User: The target is the 2Fe-2S ferredoxin from Clostridium pasteurianum: MVNPKHHIFVCTSCRLNGKQQGFCYSKNSVEIVETFMEELDSRDLSSEVMVNNTGCFGICSQGPIVVVYPEGVWYGNVTADDVEEIVESHIENGEVVKRLQI

The starting design is an 83-residue minibinder: SSSSEEEETLRQMIEKYLNNPDEEIKHPDAALIIHFGVQIGQYELLKEFFSKLSPEIREYLREQFKDNPEVSETIDRLMRELS

The predicted pose of the binder on its target:
Amino acid sequence: MVNPKHHIFVCTSCRLNGKQQGFCYSKNSVEIVETFMEELDSRDLSSEVMVNNTGCFGICSQGPIVVVYPEGVWYGNVTADDVEEIVESHIENGEVVKRLQI
Amino acid sequence: SSSSEEEETLRQMIEKYLNNPDEEIKHPDAALIIHFGVQIGQYELLKEFFSKLSPEIREYLREQFKDNPEVSETIDRLMRELS
């Protein structure tokens, strides 16, 4: 698919002062990516939504971080258990998950 | 990597801010765009984006990525070429 409707970025890496720090790298970021892919596939959304890993943005204390474009919405403290809600509410229904928004 | 899809995504992210004067880019969004563009190897799109950034945001990006060699080197190149 050439032009996805949504782009989900998952922070999988955090570096501060030359050291691996923060929550994104050491806290389930792979699980979050995998869960997004599974949830999107189960809802037949995989052809419309791109999921990408990305690096540190300097807000690692609020990680794991998930960002959704084109809206430019930033979610913090995301766990794999939150993924279904993000996909159902934000991706399918256009409603930001405000409890996670940072 | 799937460069045509990723390139179009990066282009749309950049255009959100450069074509809409009411959409002020925030520091974390600029960081995401730079990192993604480096990740997918799209230097020319990043050059266009970076050329439109304020000096304040350019300095923020340099400090933000100082511990990431690949991104830091790209930012240094952008600053040299656009100075």

How does it sit?

Expert: On binder helix 1, E5 and E6 rest against target M50, T9 and Q12 hydrogen-bond to target H7, and M13 covers target F9 and Y69. On helix 2, L32 sits in a largely hydrophobic target patch including F9, F57, V67 and W74, while D29 hydrogen-bonds to target Y69 and W74. All structures and effects here are model predictions, untested by experiment.

User: What happens to binding with E to A at position 5, K to H at 16 and F to S at 65?

Expert: Predicted binding goes up, and this variant becomes the parent sequence. A5 keeps target M1 and M50 and adds V2 and P4, nonpolar neighbors that may suit alanine better than glutamate. H16 loses lysine's contacts with target Y69 and P70, and position 65 has no steady contact either way. No single mutation can be credited.

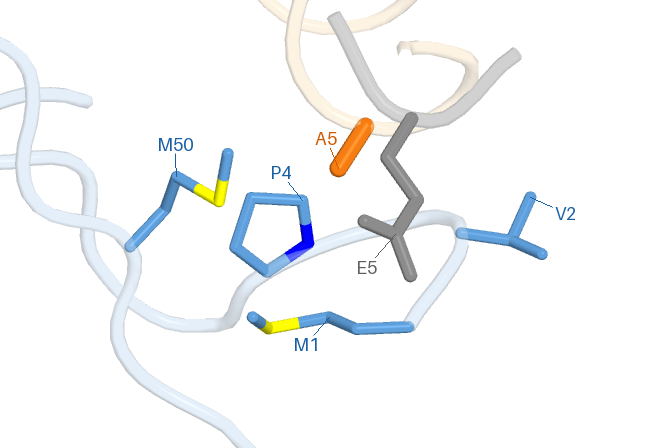
E to A at position 5 near target M1, V2, P4 and M50, with the old side chain gray, the new orange and target residues blue. Throughout, dashed lines are the polar contacts of just the one model drawn; a bond that most other predictions lack is treated as absent in the text.

User: Would you expect E to V at position 6 and E to L at 8 to help engagement?

Expert: No, they are predicted to hinder it greatly. Valine cannot keep E6's hydrogen bond to target N52 and also loses M50, while L8 still touches target N3. Binder A5 loses target M1, V2 and P4, suggesting that this end of the helix loosens.

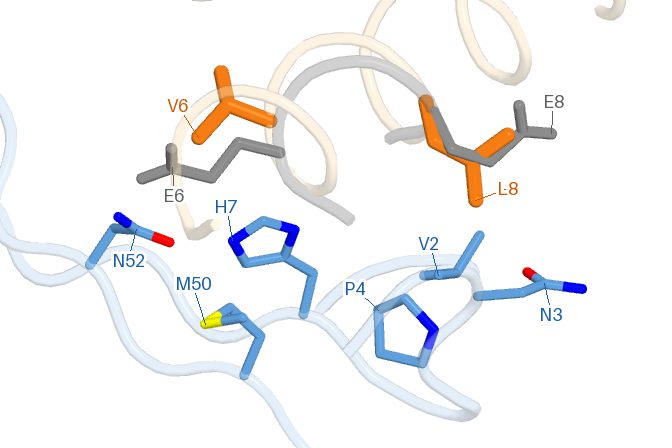
E to V at position 6 and E to L at 8, near target N3, M50 and N52.

User: Determine whether binding rises after L to F at position 32, H to I at 35 and D to E at 67.

Expert: No, predicted binding falls sharply. F32 keeps the target's aromatic residues but loses V67, perhaps because a rigid ring fits less well than leucine. I35 settles against target G55 and F57, while E67 gives up a backbone hydrogen bond with target R15.

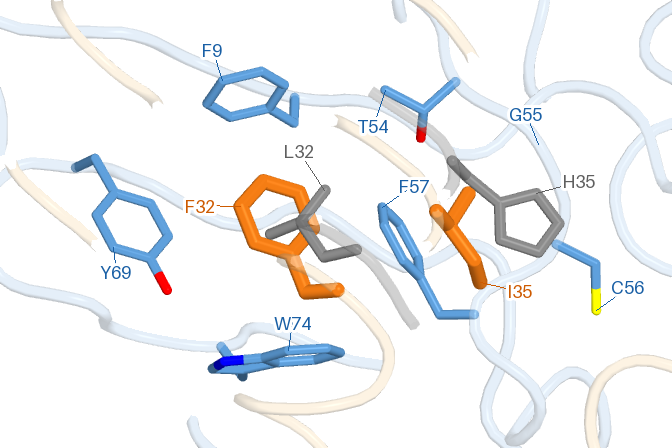
L to F at position 32 and H to I at 35, near target F9, G55, F57 and W74.

User: What do M to Y at position 13, D to M at 29 and A to V at 31 do to the strength of the complex?

Expert: They weaken it severely in the model. The binder cannot be placed reliably, so the new contacts are unknown. Methionine cannot replace D29's hydrogen bond to target W74, and the larger Y13 and V31 might crowd target F9, Y69 and F57.

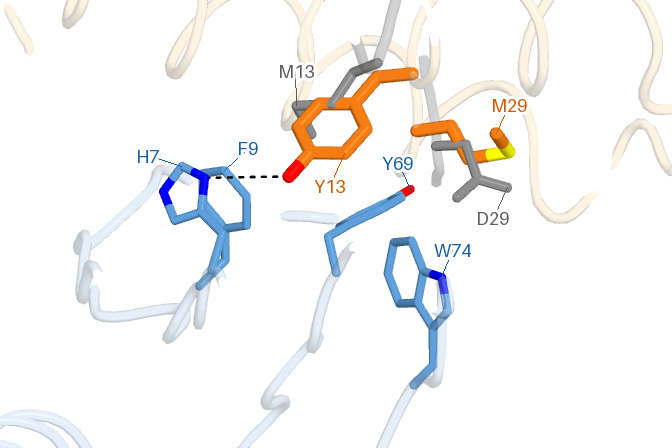
M to Y at position 13 and D to M at 29, near target F9, Y69 and W74.

User: What happens to binding with E to Y at position 8 and E to A at 73?

Expert: It is expected to go up, and both mutations carry forward. Y8 lies against target N3 as glutamate does, possibly offering a broader surface, and position 73 stays off the interface. With no contact gained, the improvement is largely unexplained.

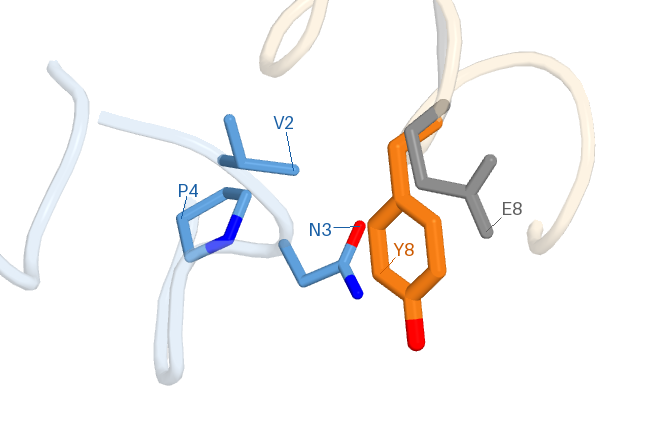
E to Y at position 8, near target V2, N3 and P4.

User: Would you expect P to R at position 28 and H to N at 35 to help?

Expert: Yes, they are predicted to help, giving a new parent sequence. R28 keeps proline's contact with target W74, and its long side chain adds a hydrogen bond to the target's I102 backbone. N35 rests on target F57, whereas histidine only grazes G55 and C56. Either mutation could contribute.

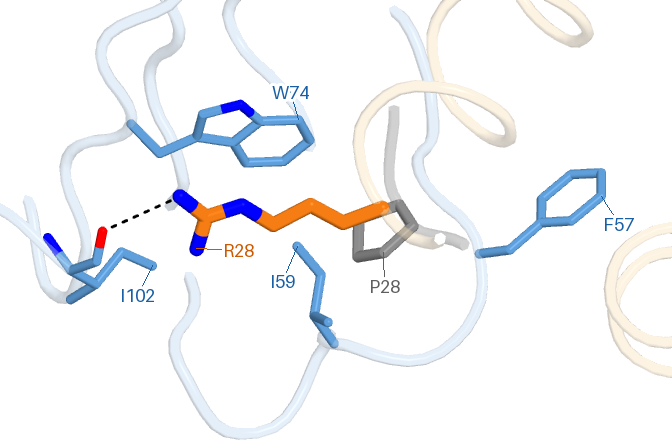
P to R at position 28, near target W74 and I102.

User: Does binding rise after Y to M at position 8, Q to I at 12 and M to A at 13?

Expert: No, computed binding falls. I12 gains packing against target H7 and P70, but M8 loses target P4 and the short A13 no longer reaches target F9. The binder shifts and D29's hydrogen bond to target W74 disappears, so the losses may outweigh the new packing.

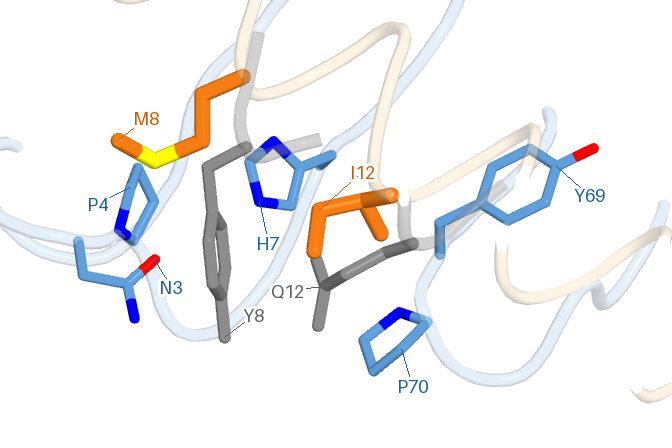
Y to M at position 8 and Q to I at 12, near target N3, P4, H7 and P70.

User: What do R to K at position 28 and D to L at 29 do to the complex?

Expert: They weaken it slightly in the prediction. K28 keeps the charge and the contact with target W74, but not the bond to I102. L29 cannot hydrogen-bond to target W74 and only brushes it. Those lost bonds plausibly account for the small cost.

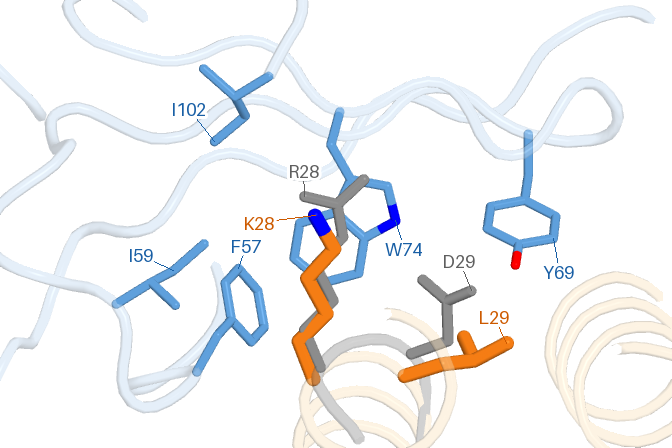
R to K at position 28 and D to L at 29, near target Y69, W74 and I102.

User: What happens to binding with S to E at position 4, E to K at 6 and S to Q at 83?

Expert: Predicted binding edges up, and this variant becomes the parent sequence. Like the residues they replace, E4 skims target V2, K6 lies on target M50, and Q83 makes no lasting contact. Binder A5 gains target V2 and binder H16 gains target G72, so the benefit may be indirect.

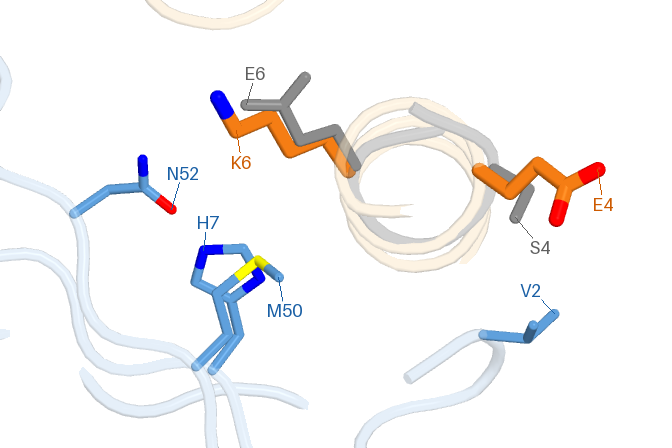
E to K at position 6 and S to E at 4, near target V2 and M50.

User: Would you expect S to L at position 2 and K to S at 6 to help?

Expert: No, modelled engagement seems unaffected, so the parent sequence stays. L2 makes fuller contact with target M50, while the short S6 nearly lets go of it. The two changes may cancel.

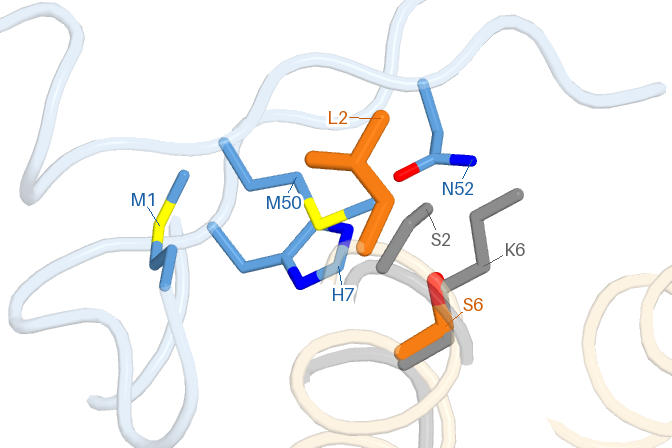
K to S at position 6 and S to L at 2, near target H7, M50 and N52.

User: Determine whether binding rises after E to W at position 4, A to K at 31 and L to V at 61.

Expert: No, it is predicted to fall steeply. W4 spreads over target M1, V2 and N3, but binder A5 loses target V2, P4 and M50, as though the large ring displaces it. K31 adds a hydrogen bond to the target's C56 backbone, and V61 loses a faint contact with target F57. New contacts alone evidently do not ensure improvement.

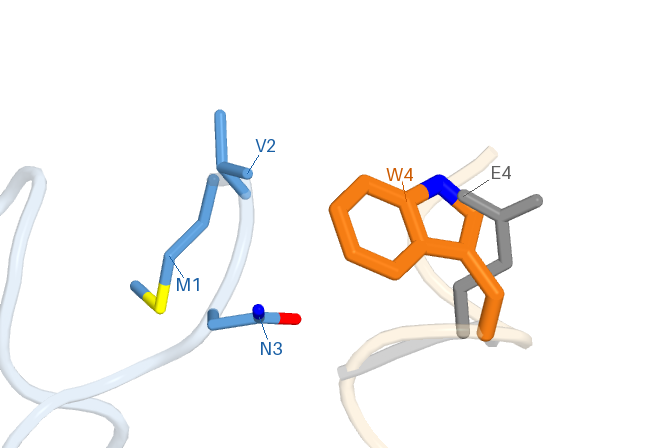
E to W at position 4, near target M1, V2 and N3.

User: What do H to K at position 16 and R to P at 28 do to the complex?

Expert: These reversions weaken it in the model. K16 keeps the bond to the target's E71 backbone but lacks histidine's packing against Y69 and G72. P28 touches target I59 and W74 but cannot donate a hydrogen bond to I102. Either loss could matter.

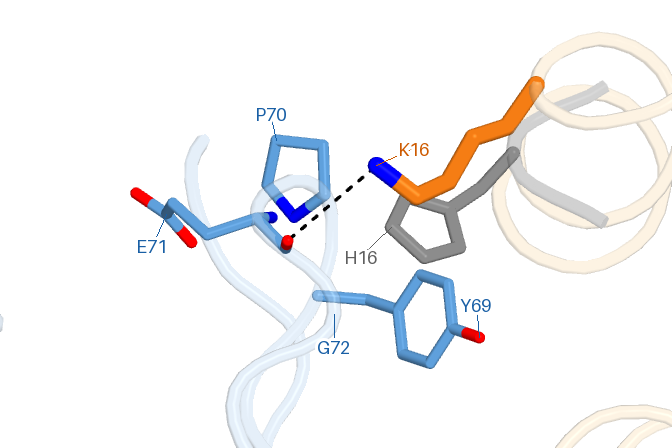
H to K at position 16, near target Y69, E71 and G72.

User: What happens to binding with M to F at position 13 and N to V at 68?

Expert: Computed binding drops a long way. F13 keeps target F9 and Y69 and adds H7, and V68 gains target R15. However, the binder shifts, and its A5 and K6 lose contacts. Flexible methionine may fit here better than a ring, though its effect is not isolated.

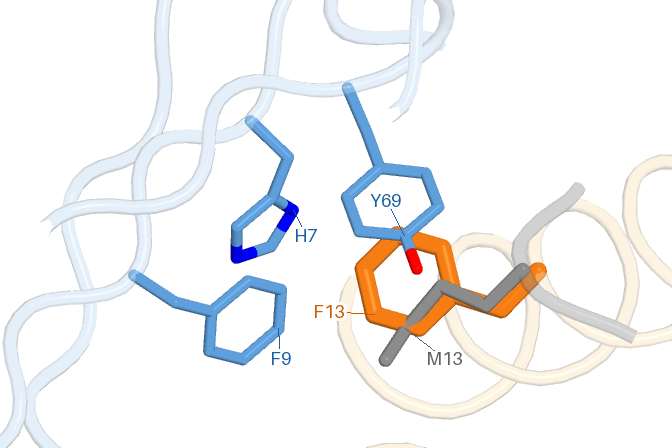
M to F at position 13, near target H7, F9 and Y69.

User: Would you expect Y to L at position 8 and Q to N at 64 to help?

Expert: No, they are expected to hinder engagement. Tyrosine covers target N3 and P4, whereas L8 hardly reaches N3. N64 retains glutamine's contact with target F57, which points to the lost ring as the likelier cause.

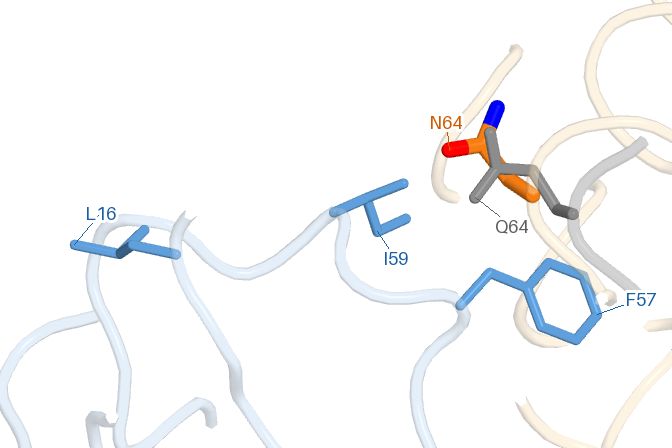
Q to N at position 64, near target L16, F57 and I59.

User: Does binding rise after D to E at position 29, Q to N at 64 and N to D at 68?

Expert: No, predicted binding stays flat, and the parent sequence is kept. E29 holds the hydrogen bond to target Y69 but loses W74. N64 stays on target F57, and D68 gains target R15 and L16, with no net benefit.

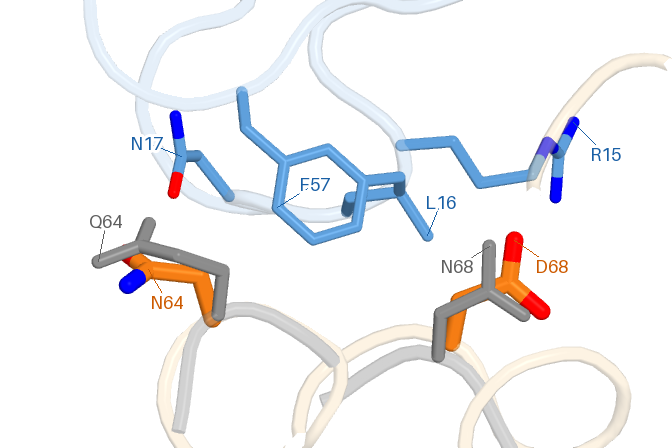
Q to N at position 64 and N to D at 68, near target R15, L16 and F57.

User: What do just D to E at position 29 and Q to N at 64 do to the complex?

Expert: Nothing notable is predicted, so neither is kept. E29 again bonds to target Y69 alone, and N64 trades target F57 for a glancing contact with G58. Both conservative mutations seem tolerated, implying that D68 adds little and that L8 probably explains the earlier decline alongside N64.

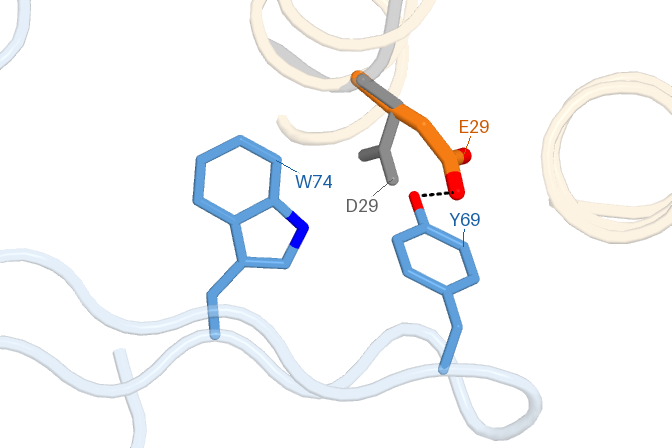
D to E at position 29, near target Y69 and W74.

User: Which design is best overall?

Expert: The variant that introduces E4, K6 and Q83, and inherits A5, Y8, H16, R28, N35, S65 and A73. It is predicted to bind far better than the starting design, with a confidently modelled interface: SSSEAKEYTLRQMIEHYLNNPDEEIKHRDAALIINFGVQIGQYELLKEFFSKLSPEIREYLREQSKDNPEVSATIDRLMRELQ

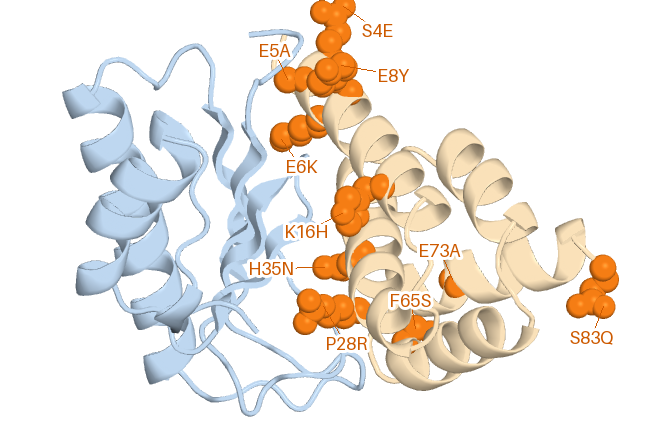
The final complex, with the target pale blue, the binder pale orange and side chains that differ from the start as orange spheres.

User: What does this target want from a binder?

Expert: The predictions favor a hydrophobic center, with binder M13, L32 and F36 around target F9, and T9 hydrogen-bonding to target H7. Around it they favor polar side chains that also pack: H16 at target Y69 and E71, R28 at target W74 and I102, and N35 at target G55 and F57. Position 29 accepts either acidic residue to bond with target Y69. Against the target's N-terminal stretch, they favor a small A5 and an aromatic Y8, with a long side chain such as K6 reaching target M50.

They argue against rings at binder positions 4, 13 and 32, alanine at 13, larger residues at 31, leucine or methionine at 8, and nonpolar residues at 29. These preferences are inferred from mutations made in combination, so each remains tentative.